User: The target is SKA complex subunit 1: MPRKGPAQSSAAVLKTSQESESNKELELSKKPSKHKDCIREMLFITTAEFENIPAYMKGRFTYDQINNVIQDINKAVVCKYKILKQSLKSMNNATRKLYQRFKDEECKETKGQYFIVDADIKEFTQMKVEKKFHVMLNMLRHCQRLREVRGGIIRYMLQ

The starting design is a 65-residue minibinder: GQEEVEDAFNYFLYLEKPSARERARFRRYLERQLAAGPSPELAEIIREFLQIVSNADAYFEAQNQ

In silico complex, binder last:
């Protein structure tokens, strides 16, 4: 399936989005969006950033593939941290098990930070957690989107 | 086959900063696969991977000045 959404929005809207972008930028500065529950999302890699990744690291992976990984990482982060913000009393048994895993995976280095592990990608996305996925995470780390904290498990800290 | 060679290449990429020994070992692997008489399509893929290993060699040699 072709990339219908991004191509349509970027090409057709440039002249209108100049005025619309100005209005959105002004709106964001005037009122804080998501007052108390803003979950930080990872910014997509720009074409310039992708071009600057060493050729040997990219192999045959494309710009679109790396940004699809970011989209899935963002989905997993949002899903995970919404659960962490819920009241325990409102959780069903499956959600409480996830909550307990998330808490067990926290460590000194993760305090005040957003992070995910491979199990979060498996839980909240359709992405296969295999060598291809981890190669793309290495490229994201090169682009300073992630930092690794290693211990009994590997924790991917959003930068 | 092609799947095996591609899996080995993804493992090589996973190393992130492969040592000169690791790069040489993988180059020898690719050369053996090429010498085994693969299909023309697979041979092209193997040659592409050999070029990427050469790009890695150049990159890491520039870092060792």
């Amino acid at each position: 399936m072709p990339r219908k959404g991004p191509a349509q929005s970027s090409a057709a809207v440039l002249k209108t989005s100049q005025e619309s972008e100005s209005n959105k930028e002004l709106e964001l500065s005037k009122k804080p969006s998501k007052h108390k529950d803003c979950i930080r999302e990872m910014l997509f890699i720009t074409t310039a950033e992708f071009e600057n990744i060493p050729a040997y690291m990219k192999g045959r992976f494309t710009y679109d593939q790396i940004n699809n990984v970011i989209q899935d990482i963002n989905k997993a982060v949002v899903c995970k941290y919404k659960i962490l913000k819920q009241s325990l009393k409102s959780m069903n048994n499956a959600t409480r098990k996830l909550y307990q895993r998330f808490k067990d995976e926290e460590c000194k280095e993760t305090k005040g930070q957003y992070f995910i592990v491979d199990a979060d990608i498996k839980e909240f996305t359709q992405m296969k957690v295999e060598k291809k996925f981890h190669v793309m995470l290495n490229m994201l780390r090169h682009c300073q989107r992630l930092r690794e904290v290693r211990g009994g498990i590997i924790r991917y800290m959003l930068q | 086959g092609q799947e095996e060679v591609e899996d080995a290449f993804n493992y090589f990429l996973y190393l992130e900063k492969p040592s000169a020994r690791e790069r040489a070992r993988f180059r020898r692997y690719l050369e053996r696969q090429l010498a085994a008489g693969p299909s023309p399509e697979l041979a092209e893929i193997i040659r592409e991977f050999l070029q990427i290993v050469s790009n890695a060699d150049a990159y890491f040699e520039a870092q060792n000045q």

Where do they meet?

Model: The site includes the target's stretch from Pro54 to Phe61 and a helical face bearing Lys131, Lys132, His134, Val135, Asn138 and Arg141. Binder helix 1 and the following loop reach both regions, while helix 3 lies against target Pro54, Tyr56, Gly59 and Arg60. All structures and outcomes here are computed predictions, untested by experiment.

User: Would the F49L/Y59S variant be preferred over the starting design for engaging the target?

Model: No, the starting design is predicted to bind far better and remains the running best. On its helix 3, Phe49 rests against target Arg60, and Tyr59 against target Pro54 and Tyr56. The variant cannot be placed reliably. Losing broad aromatic surfaces is a plausible cause, though neither substitution can be blamed alone.

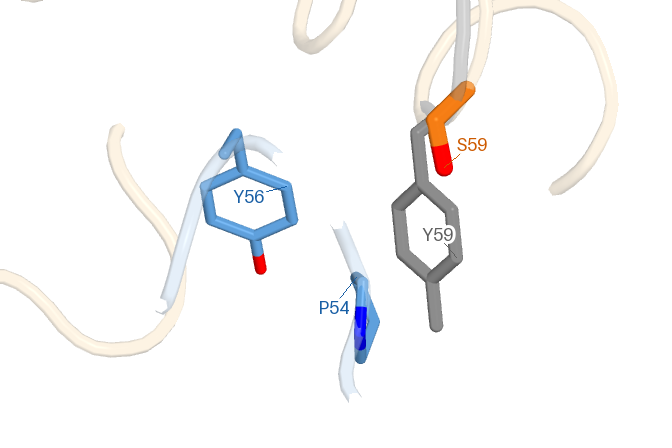
Y59S is laid onto the earlier pose, with the old side chain gray, the new one orange, and target Pro54 and Tyr56 blue. The close-ups each come from a single predicted structure, whose polar contacts are dashed; the text goes by what most predictions agree on, which may be fewer bonds.

User: Would you expect Y14L to destabilise the complex?

Model: No, the complex is predicted to be stabilised, and this becomes the running best. On binder helix 1, Tyr14 touches target His134 and makes a backbone hydrogen bond to target Asn138. Leucine gives up that bond but nestles among target Lys131, His134 and Val135, suggesting that a compact hydrophobic group fits better. Binder Asp7 and Asn10 also gain contact with target Lys131, and binder Asn55 with target Ala55.

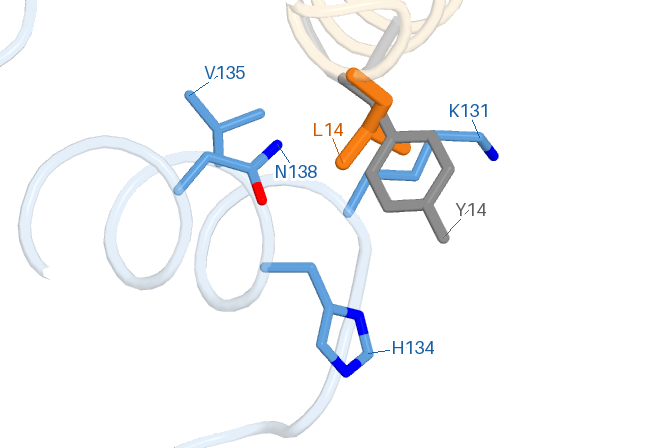
Y14L is shown with target Lys131, His134, Val135 and Asn138.

User: Assess whether L13V/I45Q damages binding.

Model: It does; predicted binding suffers greatly. Binder Leu13, on helix 1, spans target Gly59 and Val135, while Ile45 on helix 3 only grazes target Arg60. No dependable binding arrangement emerges for the variant. Valine may be too short to bridge the two regions, although the polar glutamine could also contribute.

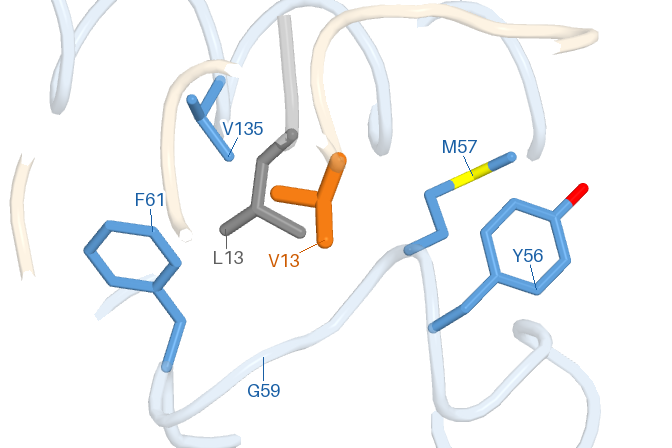
L13V is shown with target Tyr56, Met57, Gly59, Phe61 and Val135.

User: Can L14Q/K17L be regarded as beneficial?

Model: No, it is predicted to be detrimental. Binder Gln14 still meets target Lys131 and His134 and regains the backbone bond to Asn138, but loses Val135. Binder Asn55 also leaves target Ala55, while loop position 17 hardly reaches target Tyr56 either way. The loss of nonpolar packing at 14 is a likely explanation, but its effect is not isolated.

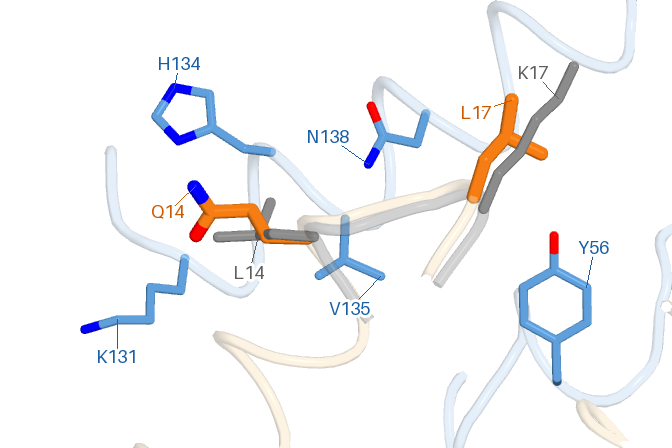
L14Q/K17L is shown with target Tyr56, Lys131, His134, Val135 and Asn138.

User: Is binding impaired by E16G?

Model: Yes, modelled binding is impaired. Glu16 in the binder's loop lies against target Asn138 and forms a salt bridge with target Arg141. Glycine keeps only the backbone hydrogen bond to target Tyr56. The missing side chain, perhaps along with a looser loop, could explain the decline in this design.

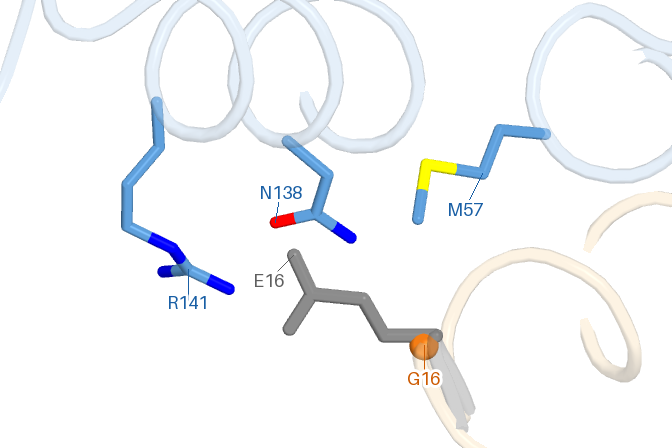
E16G is shown with target Met57, Asn138 and Arg141.

User: Would the E48D variant be preferred over the running best?

Model: No, the running best is predicted to bind far better. Its Glu48, on helix 3, lies along target Arg60 and forms a salt bridge with it, whereas the variant has no trustworthy placement. Aspartate keeps the charge but is a carbon shorter, so reach may be limiting in these particular surroundings.

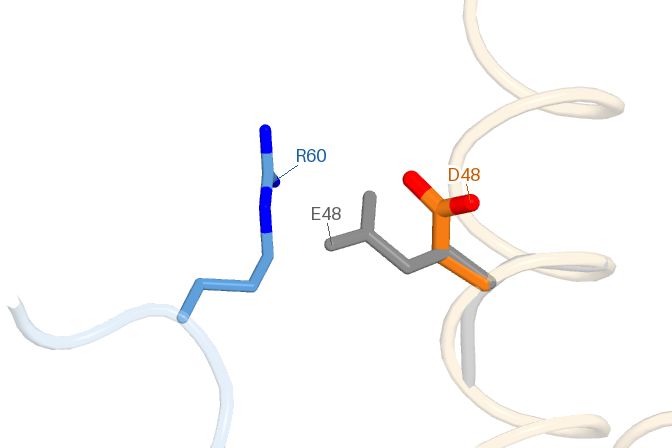
E48D is laid onto the earlier pose beside target Arg60.

User: Would you expect K17M to destabilise the complex?

Model: No, the computed complex is stabilised, so K17M joins Y14L in the running best. Both lysine and methionine at this binder loop position merely brush target Tyr56. The contacts do not explain the gain, though removing a positive charge might help near such a basic site.

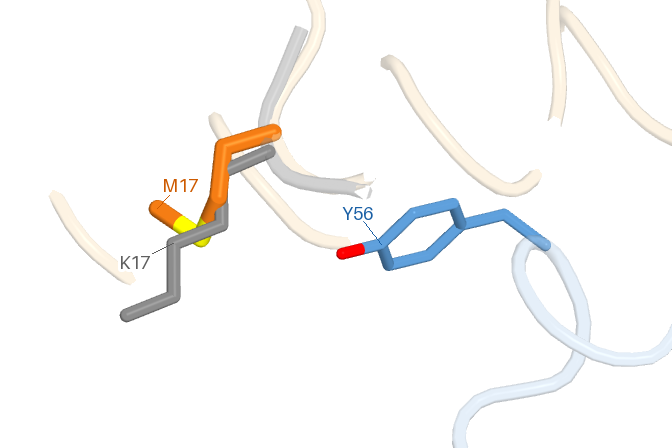
K17M is shown with target Tyr56.

User: Assess whether N10L/I52N damages binding.

Model: It doesn't; predicted binding improves greatly, and both substitutions are carried forward. On binder helix 1, Leu10 keeps asparagine's contacts with target Lys131 and Lys132 and also reaches Phe61. On helix 3, Asn52 loses isoleucine's contact with target Gly59, but stays against target Tyr56 and hydrogen bonds to its backbone.

Binder Asp7 and Tyr11 lose their packing against target Lys131, as does binder Ile45 against target Arg60. The new hydrophobic contact and hydrogen bond may outweigh those losses, but their shares cannot be separated.

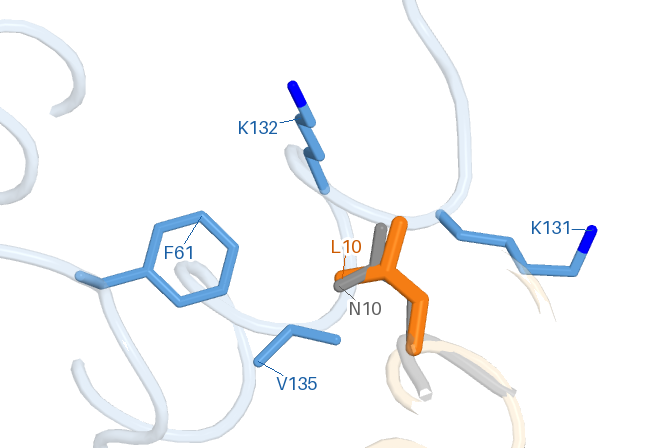
N10L is shown with target Phe61, Lys131, Lys132 and Val135.

User: Can E16G be regarded as beneficial in this running best?

Model: No, here it is predicted to be inconsequential, and Glu16 stays. Glycine again sheds the side-chain contacts with target Asn138 and Arg141 while keeping the backbone bond to Tyr56. This time, binder Leu14 gains a backbone hydrogen bond to target Asn138, and binder Tyr11 and Pro18 settle against target Lys131 and Tyr56, respectively. These gains may compensate, which would explain why the cost depends on the surrounding sequence.

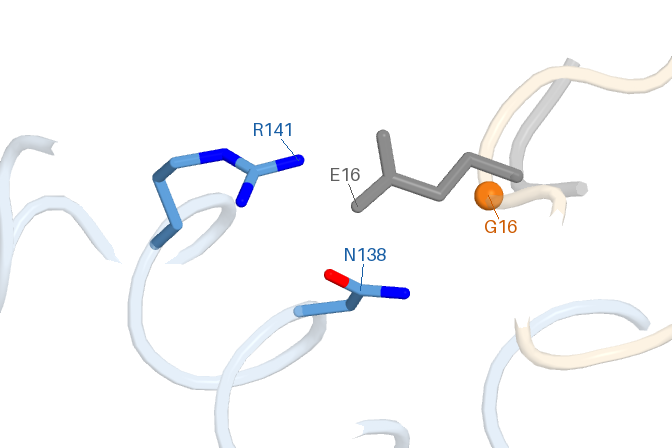
E16G is shown with target Asn138 and Arg141.

User: Is binding impaired by Y11D/I45L/E48D?

Model: Not at all; predicted binding is enhanced, making this the running best. On binder helix 1, Asp11 forms a salt bridge with target Lys131, which tyrosine scarcely reaches. On helix 3, Leu45 turns a marginal contact with target Arg60 into packing, while Asp48 keeps the salt bridge to that arginine but no longer lies along it. Binder Asp7 regains packing with target Lys131, and binder Glu6 loses its salt bridge to target Arg60.

Leu45 may supply the packing that aspartate lacks, making the previously harmful E48D tolerable, but no single substitution can take the credit.

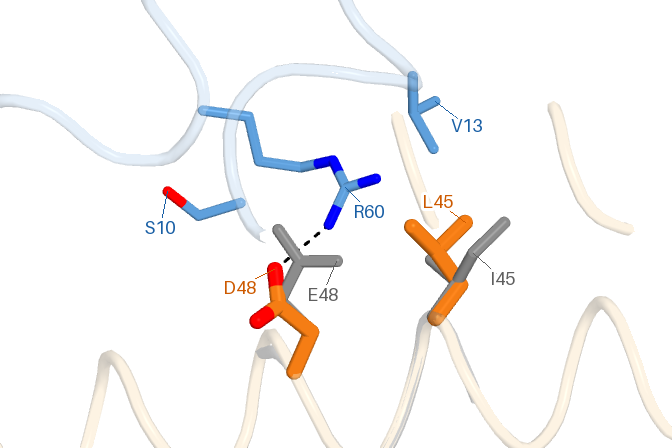
E48D and I45L are shown with target Ser10, Val13 and Arg60, with the old binder laid onto the new pose.

User: Would the D48R variant be preferred over the running best?

Model: No, the running best is expected to bind far better. The substitution removes binder Asp48's salt bridge with target Arg60, and the variant finds no convincing position on the target. Replacing an attractive charge with a repulsive one is the likely cause.

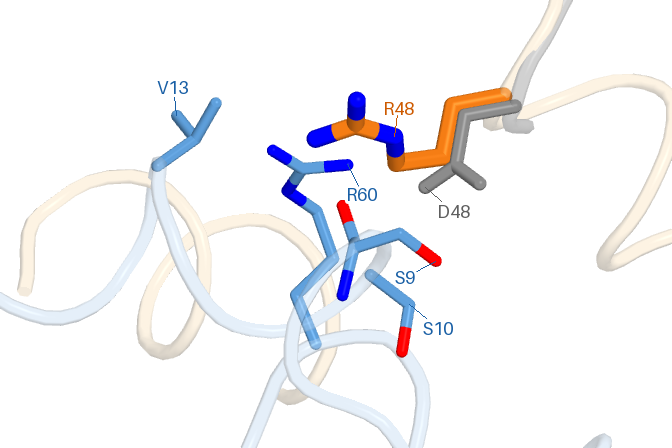
D48R is laid onto the earlier pose beside target Ser9, Ser10, Val13 and Arg60.

User: Would you expect E16Q to destabilise the complex?

Model: No, predicted stability stays about the same, and Glu16 is retained. In the binder's loop, glutamine keeps the backbone bond to target Tyr56 and still touches Asn138, though without a hydrogen bond to it. The salt bridge to target Arg141 becomes a hydrogen bond, suggesting that a neutral polar group suffices here.

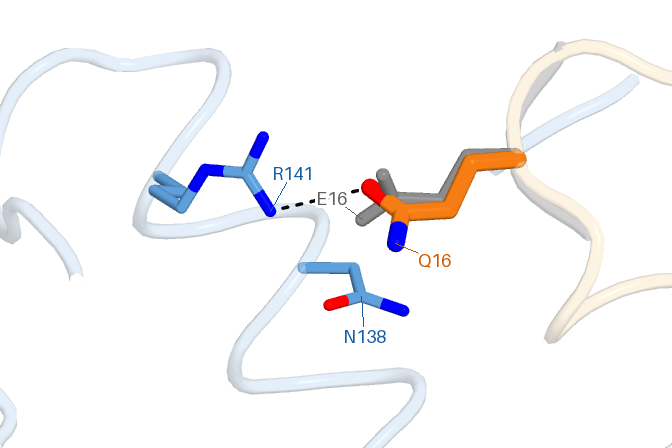
E16Q is shown with target Asn138 and Arg141.

User: Assess whether L10F/L13D damages binding.

Model: It does; computed binding suffers severely. On binder helix 1, Phe10 meets target Phe61, Lys131 and Lys132 just as leucine does. Binder Asp13 keeps target Val135 but loses Gly59, as does binder Phe9. Burying a charge against a nonpolar surface is probably costly, though the extra bulk at 10 may also matter.

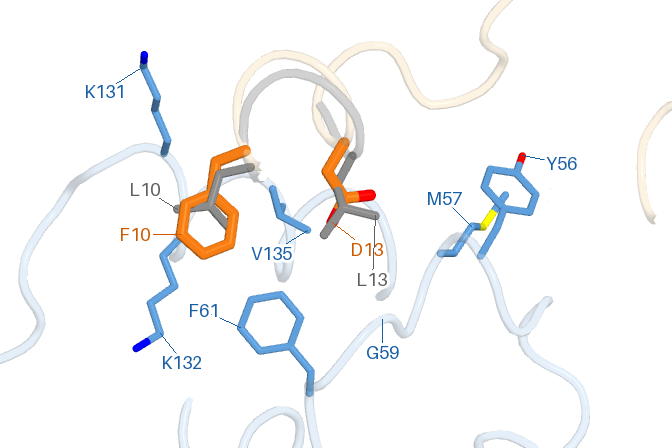
L10F/L13D is shown with target Tyr56, Met57, Gly59, Phe61, Lys131, Lys132 and Val135.

User: Can D11E/F60I be regarded as beneficial?

Model: No, it is predicted to make little difference and is not kept. On binder helix 1, the longer Glu11 preserves the salt bridge to target Lys131 and adds packing there. On helix 3, Ile60 leans on target Tyr56 as phenylalanine does. Each replacement appears to retain the relevant chemistry.

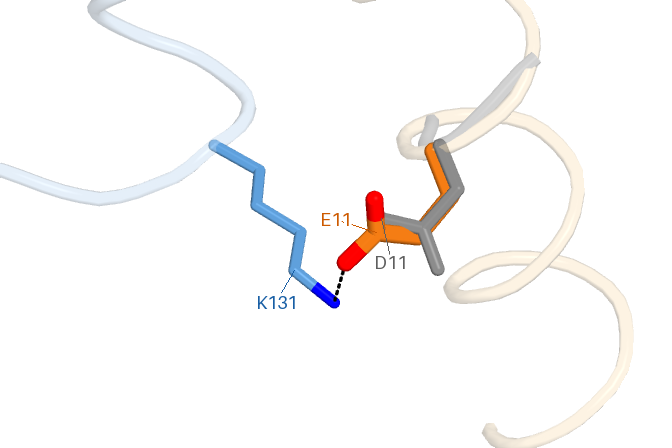
D11E is shown with target Lys131.

User: Is binding impaired by E6D/Y59R?

Model: Yes, predicted binding is impaired. Position 6 on binder helix 1 has no lasting target contact with either acid. On helix 3, Arg59 keeps target Tyr56 but loses Pro54. Binder Leu13 also parts from target Gly59, and binder Asn55 from target Tyr56. A tyrosine ring probably covers the proline better than a flexible, charged chain, although an effect of E6D cannot be excluded.

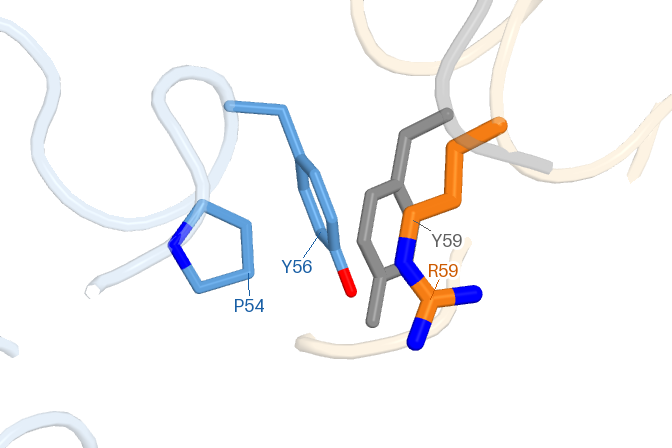
Y59R is shown with target Pro54 and Tyr56.

User: Would the F60L variant be preferred over the running best?

Model: No; neither is predicted to bind better, so Phe60 stays. Both side chains at this position on binder helix 3 rest against target Tyr56, suggesting that the contact does not require an aromatic ring.

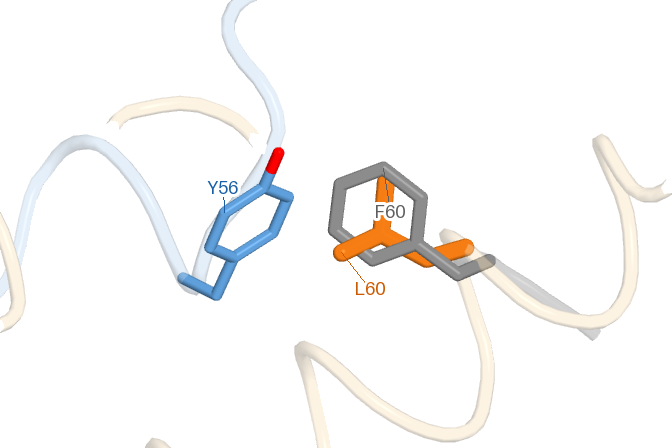
F60L is shown with target Tyr56.

User: Which design ranks best overall?

Model: The N10L/Y11D/Y14L/K17M/I45L/E48D/I52N design, which has a confidently modelled interface and is predicted to bind far better than the start. Its sequence is: GQEEVEDAFLDFLLLEMPSARERARFRRYLERQLAAGPSPELAELIRDFLQNVSNADAYFEAQNQ

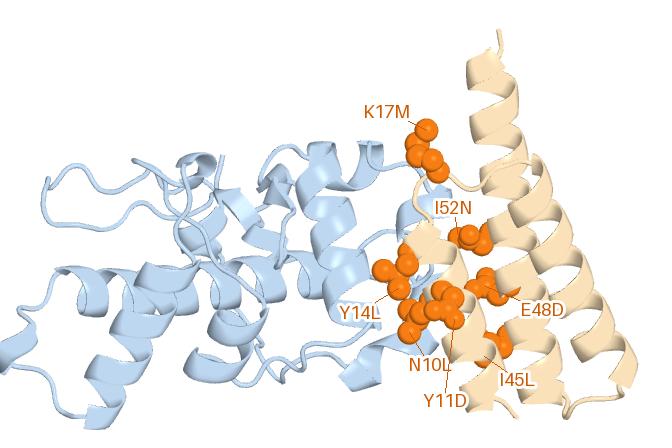
The whole final complex is shown with the target pale blue, the binder pale orange, and side chains that differ from the start as orange spheres.

User: What does this target want from a binder?

Model: The predictions favor a hydrophobic centre flanked by acids. On binder helix 1, that means leucines at 10, 13 and 14, together covering target Gly59, Phe61, Lys131, Lys132, His134 and Val135. Acids at binder positions 7 and 11 pair with target Lys131. Target Arg60 suits an acid at binder position 48, supported by Leu45 and Phe49, although aspartate there fares well only alongside other substitutions.

Around target Pro54 and Tyr56, the favored binder has Tyr59, a hydrogen-bonding Asn52 and a hydrophobic residue at 60, where phenylalanine, leucine and isoleucine all appear acceptable. In the binder's loop, methionine is preferred to lysine at 17. Glutamate is a sound choice at 16, though stronger designs are predicted to tolerate glutamine or glycine.

The predictions argue most directly against arginine at binder position 48. From combined substitutions, they also caution against a shorter or charged residue at 13, a polar one at 14, and giving up the aromatic rings at 49 and 59.